# Shaping a nanobody against a ribonuclease P protein

The target was the protein component of ribonuclease P from Brevibacillus borstelensis, an enzyme that trims precursor transfer RNAs.

Target sequence: MHRSHRLRKNEQFQEVFQKGNSAANKQFVLYSAKQEGQAAFRAGISVSKKIGNAVIRNRVKRLIREALSRLESKIPSGLDLIIIARPGVEAMSLDAIEQSLVHVMKRAKVIRQVPVQNHKRG

Our binder was a nanobody, numbered sequentially along its chain, as was the target.

Starting sequence: QVQLQESGGGLVQAGGSLRLSCAASGQLYDILALGWFRQAPGKEREFVALIDTVYGSTYYADSVQGRFTISRDNAETTVYLQMNSLKPEDTAVYYCAAGRRMYARAQSEYVYWGQGTQVTVSS

The site on the target spanned strands carrying S22, V29, Y31, S46 and I84, flanked by helix residues F17, K50 and R107 and loop residues N25 and R86. All structures and binding effects here were a model's predictions, presumably reasonable guesses, and none was measured.

Each variant was built from, and compared with, the best design so far, the parent sequence. Every swap was in the binder.

## 1. Positions 103 and 104

In this binder, Y to P at position 103 with A to G at position 104 reduced predicted binding. In CDR3, Y103 had rested against target F17, while A104 had no steady partner. The variant could not be placed confidently. Losing the aromatic ring or changing the loop's flexibility might have been responsible.

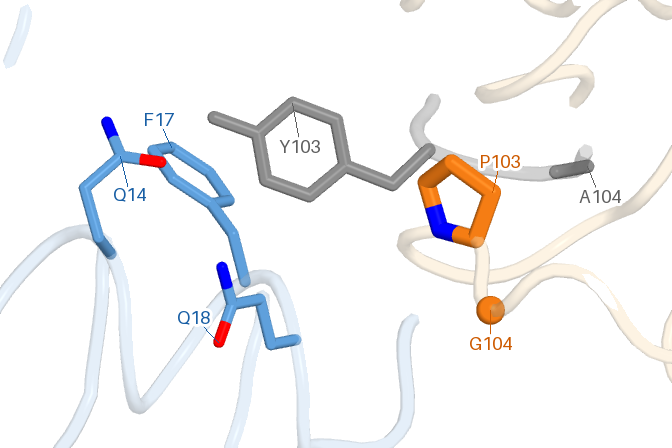
Y to P at position 103 and A to G at position 104 near target Q14, F17 and Q18, with old side chains gray, new ones orange and target residues blue. Here and below, any dashes link polar atoms that lie close in one sampled model; the text counts only contacts that most of the models share.

## 2. Position 57

As a variant of the parent sequence, S to N at position 57 was predicted to be about equally effective. Neither small polar residue made a lasting target contact from this spot in CDR2, so we kept the parent sequence.

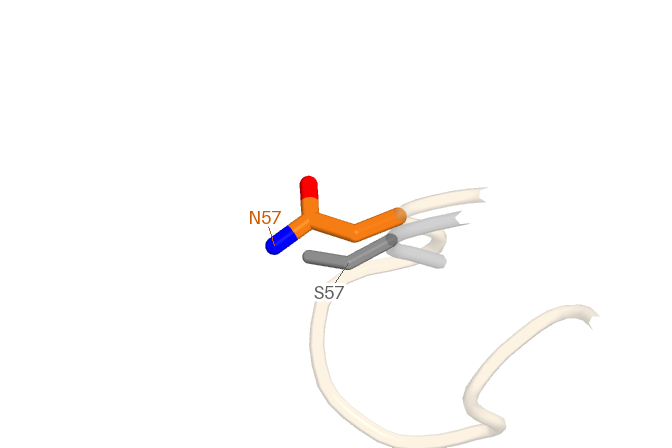
S to N at position 57, with no target residue close enough to draw.

## 3. Positions 32, 100 and 103

Next came L to I at position 32, R to E at position 100 and Y to F at position 103; predicted binding deteriorated. L32, in CDR1, had touched target V29, the R100 backbone had hydrogen-bonded to target S22, and Y103 had met target F17. No reliable pose emerged, and no single swap could be blamed.

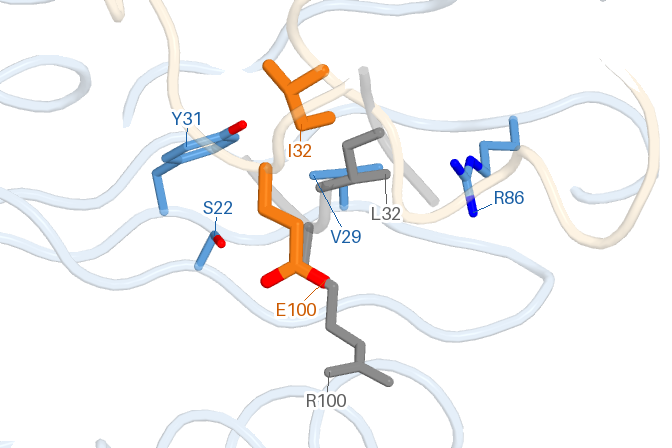
L to I at position 32 and R to E at position 100, near target S22, V29, Y31 and R86.

## 4. Positions 29, 30 and 54

Following Y to F at position 29, D to F at position 30 and V to A at position 54, the binder was expected to hold less tightly. Y29 had lain against target N25 and hydrogen-bonded to target R86 and R107. D30 had formed a salt bridge with that same R107, and V54 had touched target I84. The pose became uncertain, plausibly because R107 lost its polar partners or alanine offered too little surface.

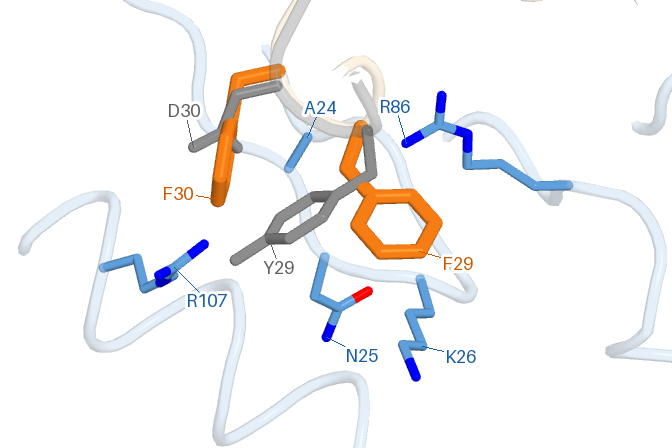
Y to F at position 29 and D to F at position 30, near target N25, R86 and R107.

## 5. Positions 32 and 55

With L to F at position 32 and Y to S at position 55, computed affinity went down sharply. L32 had met target V29, while Y55, in CDR2, had covered target F17 and I84 and hydrogen-bonded to target S46. The model found no convincing arrangement. Serine could hardly replace a ring, though crowding at position 32 was also possible.

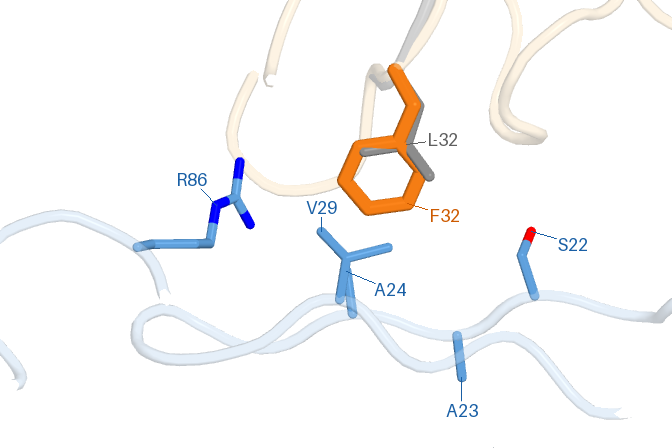
L to F at position 32, laid onto the earlier pose near target A24, V29 and R86.

## 6. Positions 29 and 101

Swapping Y to G at position 29 and R to S at position 101 severely compromised predicted affinity. Both swaps removed large side chains: Y29 had reached target N25 and R107, and R101 the backbone of target G20. The resulting placement was unreliable, perhaps because too much contact surface went at once.

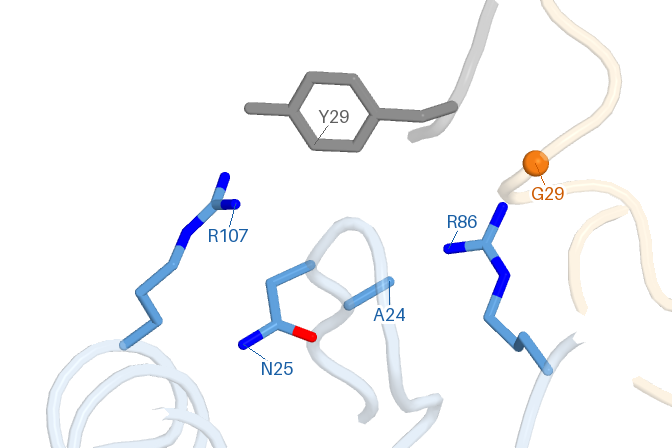
Y to G at position 29, near target A24, N25, R86 and R107.

## 7. Positions 100 and 103

In this binder, R to G at position 100 with Y to F at position 103 boosted predicted binding. Glycine retained the backbone hydrogen bond to target S22, and phenylalanine still rested on target F17, so the arginine side chain and tyrosine hydroxyl seemed dispensable. Elsewhere, Y29 lost its bond to target R107. The contacts did not explain the gain, but this became the parent sequence.

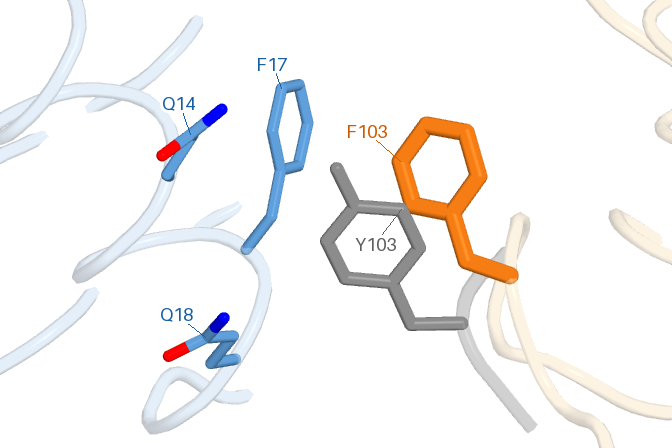
Y to F at position 103, near target Q14, F17 and Q18.

## 8. Positions 32, 54 and 100

The variant with L to H at position 32, V to H at position 54 and G to L at position 100 was modelled as a much weaker binder. L32 and V54 had met target V29 and I84, and G100 had bonded to target S22. No dependable pose remained. Polar histidines may have suited that greasy patch poorly, although the leucine could also have contributed.

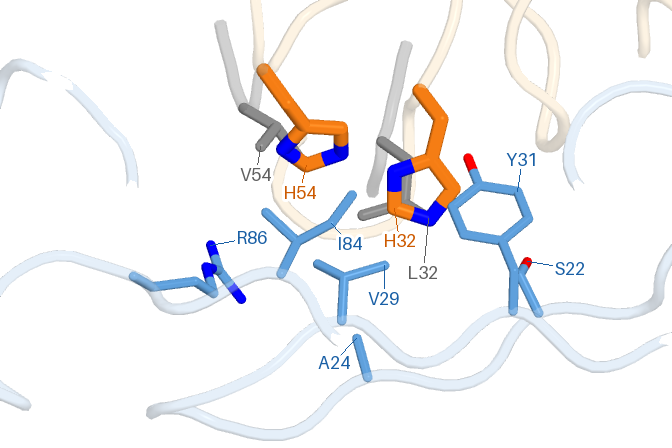
L to H at position 32 and V to H at position 54, near target V29, Y31 and I84.

## 9. Positions 29, 30 and 101

Then came Y to R at position 29, D to S at position 30 and R to Y at position 101; predicted binding deteriorated badly. Y29 had lain along target N25 and K26, D30 had paired with target R107, and R101 had bonded to the target backbone at F17, Q18 and G20. The binding geometry was left unresolved. Adding positive charge while removing negative charge plausibly clashed with this basic region.

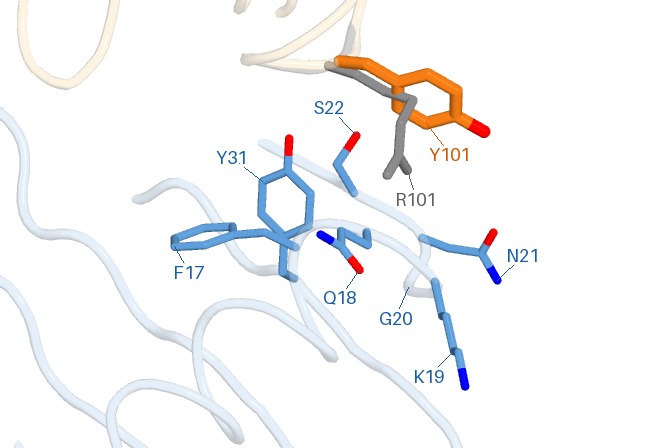
R to Y at position 101, laid onto the earlier pose near target F17, Q18 and G20.

## 10. Position 101

Following R to N at position 101, the binder was predicted to hold more tightly. Arginine's bonds to the target backbone gave way to a hydrogen bond from asparagine to target Y31. F103 also gained contact with that tyrosine, while M102 left target I84. The shorter polar side chain may have let CDR3 settle better against the strands. We carried it forward.

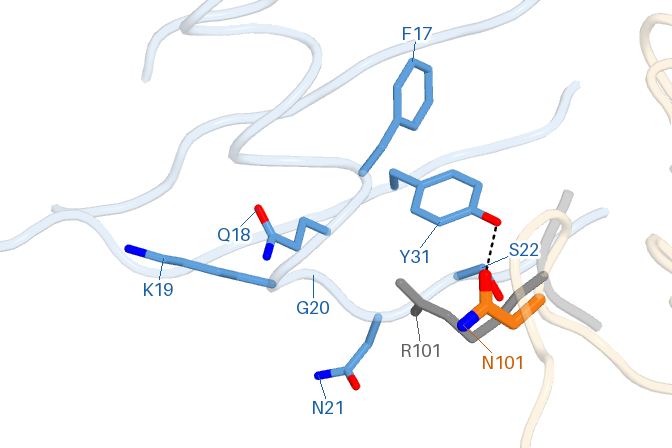
R to N at position 101, near target F17, Q18, G20 and Y31.

## 11. Positions 55 and 100

With Y to F at position 55 and G to E at position 100, computed affinity fell steeply. Y55 had touched target I84 and bonded to target S46, while G100 had bonded to target S22. The model could not settle on a pose. The missing hydroxyl was one suspect, and glutamate, also present in the third variant, was another.

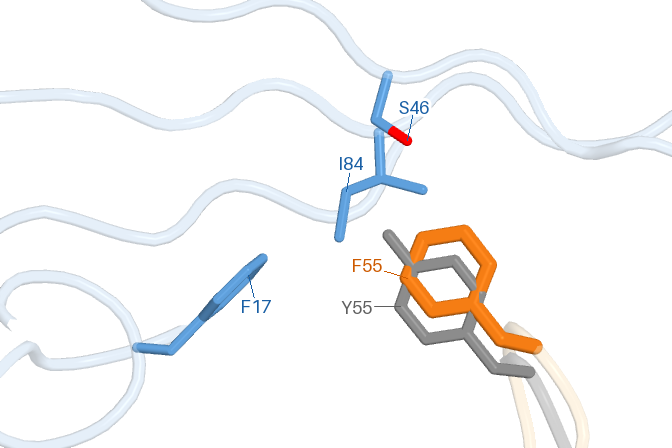
Y to F at position 55, near target F17, S46 and I84.

## 12. Position 29

The Y to L swap at position 29 compromised predicted affinity. Tyrosine had leaned on target K26 and bonded through its backbone to target R86; leucine only grazed these and target A24 and N25. Y55 gained contact with target S48, but M102 lost target F17 and F103 lost target Y31. In this setting, the smaller side chain apparently sat too loosely.

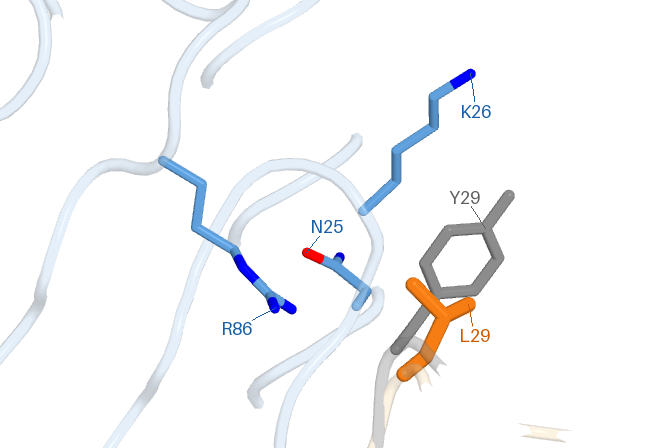
Y to L at position 29, near target N25, K26 and R86.

## 13. Positions 55, 101 and 102

In this binder, Y to F at position 55, N to I at position 101 and M to W at position 102 greatly reduced predicted binding. The first two swaps removed groups that had bonded to target S46 and Y31. The third added bulk where methionine had nestled against target F17 and Y31. Any of them might have explained why no trustworthy pose appeared.

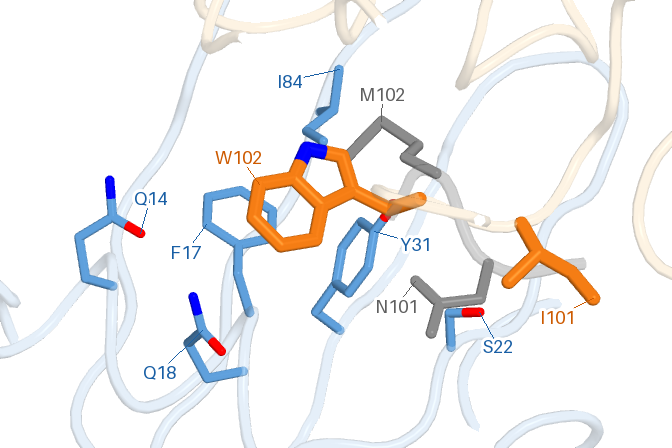
N to I at position 101 and M to W at position 102, near target F17, S22 and Y31.

## 14. Positions 29, 57 and 100

The variant with Y to L at position 29, S to N at position 57 and G to K at position 100 was modelled as a much stronger binder. L29 now sat against target A24 and N25, N57 hydrogen-bonded to target K50, and K100 preserved the backbone bond to target S22.

The wider interface shifted too. D30 bonded to the backbone of target A24, L32 reached target Y31, and the T53 backbone bonded to target R86. Meanwhile, Y55 let go of target S46, M102 of target F17, and F103 of target Y31.

Alone, in earlier parent sequences, L29 had hurt and N57 had been neutral. The benefit therefore seemed to depend on context, and lysine was never tested alone. This became the parent sequence.

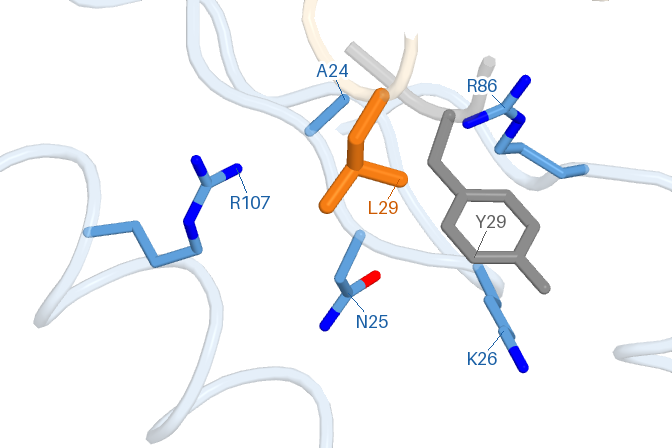
Y to L at position 29, near target A24, N25, K26, R86 and R107.

## 15. Position 103

Next was F to W at position 103; predicted binding worsened. Tryptophan still met target F17, but N101 lost a hydrogen bond to that residue's backbone. The larger ring may have nudged CDR3 out of place.

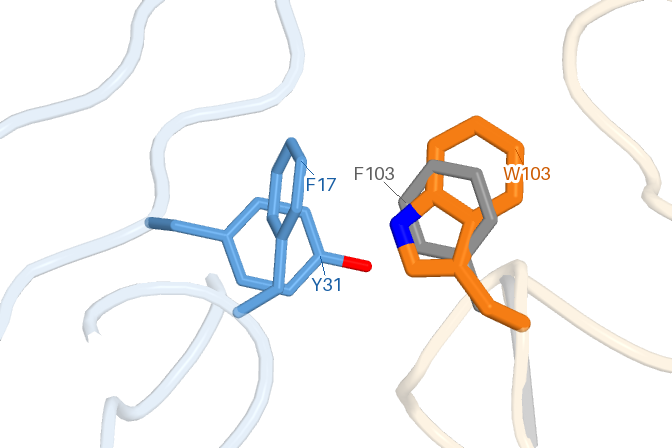
F to W at position 103, near target F17 and Y31.

## 16. Position 54

Following V to I at position 54, the binder was expected to hold far less tightly. Both residues touched target V29, but bonds from D30, T53 and Y55 to target A24, R86 and K50, respectively, disappeared. In exchange, L29 bonded to target R86, Y55 regained target S46, and M102 regained target F17. The extra carbon seemingly shifted the binder into a less favorable seat.

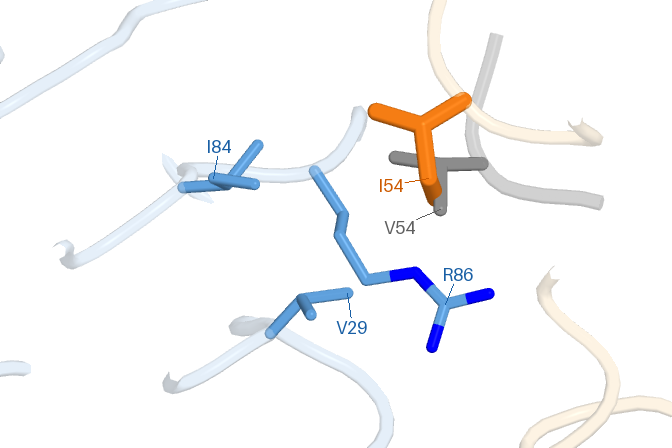
V to I at position 54, near target V29, I84 and R86.

## 17. Positions 29, 55 and 101

With L to M at position 29, Y to L at position 55 and N to Y at position 101, computed affinity dropped heavily. L29 had met target A24 and N25, and N101 had bonded to target F17 and Y31. Y55 had fitted among target S48, I84 and P87, bonding to target K50 and A85. The placement became doubtful, plausibly from disturbing all three CDRs together.

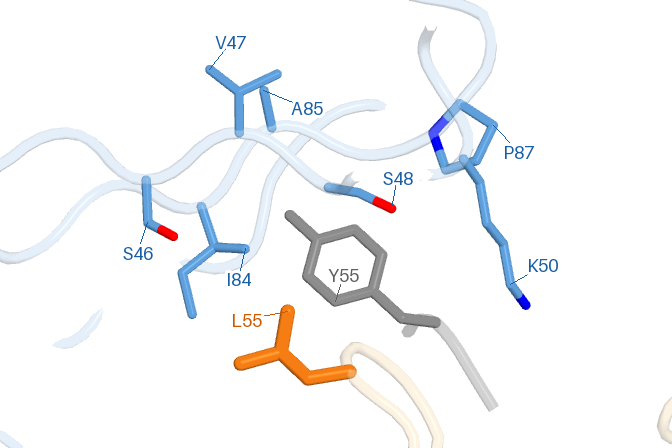
Y to L at position 55, near target S48, K50, I84, A85 and P87.

## 18. Positions 30 and 32

Swapping D to P at position 30 and L to F at position 32 severely compromised predicted affinity. Proline merely brushed target S22, giving up aspartate's salt bridge to target R107 and bond to target A24. Phenylalanine kept target V29 but traded target Y31 for A24. Although K100 and N101 gained contacts, L29, T53 and N57 lost their holds on target N25, R86 and K50. Either the lost charge or the added bulk could have driven this.

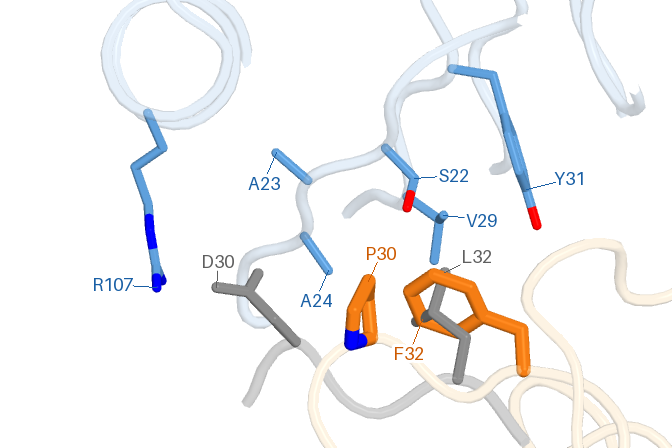
D to P at position 30 and L to F at position 32, near target S22, A24, V29 and R107.

## What the predictions favored

The best design was the fourteenth variant, with a confidently modelled interface and far better predicted binding than the start. It carried new residues L29, N57, K100, N101 and F103.

Final sequence: QVQLQESGGGLVQAGGSLRLSCAASGQLLDILALGWFRQAPGKEREFVALIDTVYGNTYYADSVQGRFTISRDNAETTVYLQMNSLKPEDTAVYYCAAGKNMFARAQSEYVYWGQGTQVTVSS

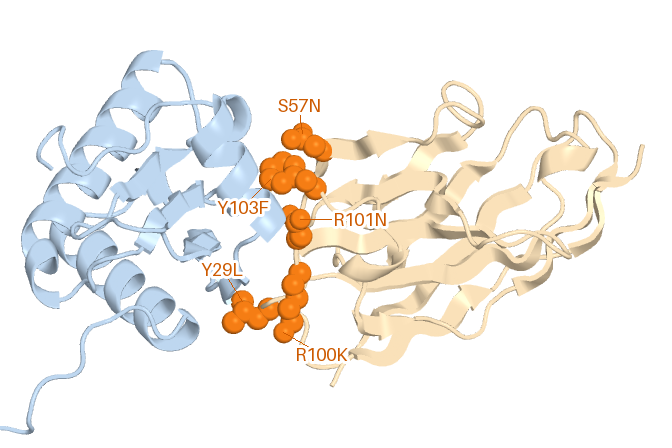
The final complex, with the target pale blue, the binder pale orange and side chains that differ from the start as orange spheres.

In CDR1, the predictions favored an acidic D30 facing target R107 and a moderately sized hydrophobic L32 over target V29 and Y31. L29 suited target A24 and N25, but helped only as part of a package with N57 and K100.

In CDR2, they favored a compact V54 against target V29, a tyrosine at position 55 offering both ring and hydroxyl near target I84, and a polar N57 beside target K50.

In CDR3, they favored backbone bonds from positions 100 and 102 to target S22 and Y31, a short polar N101, and phenylalanine at position 103 against target F17.

The clearest things to avoid were extra bulk at positions 54 and 103, and leucine at position 29 on its own. Every variant replacing D30, L32 or Y55, or putting glutamate at position 100, also fared worse, though always alongside other swaps. Overall, the predictions favored snug hydrophobic side chains framed by well-placed polar partners.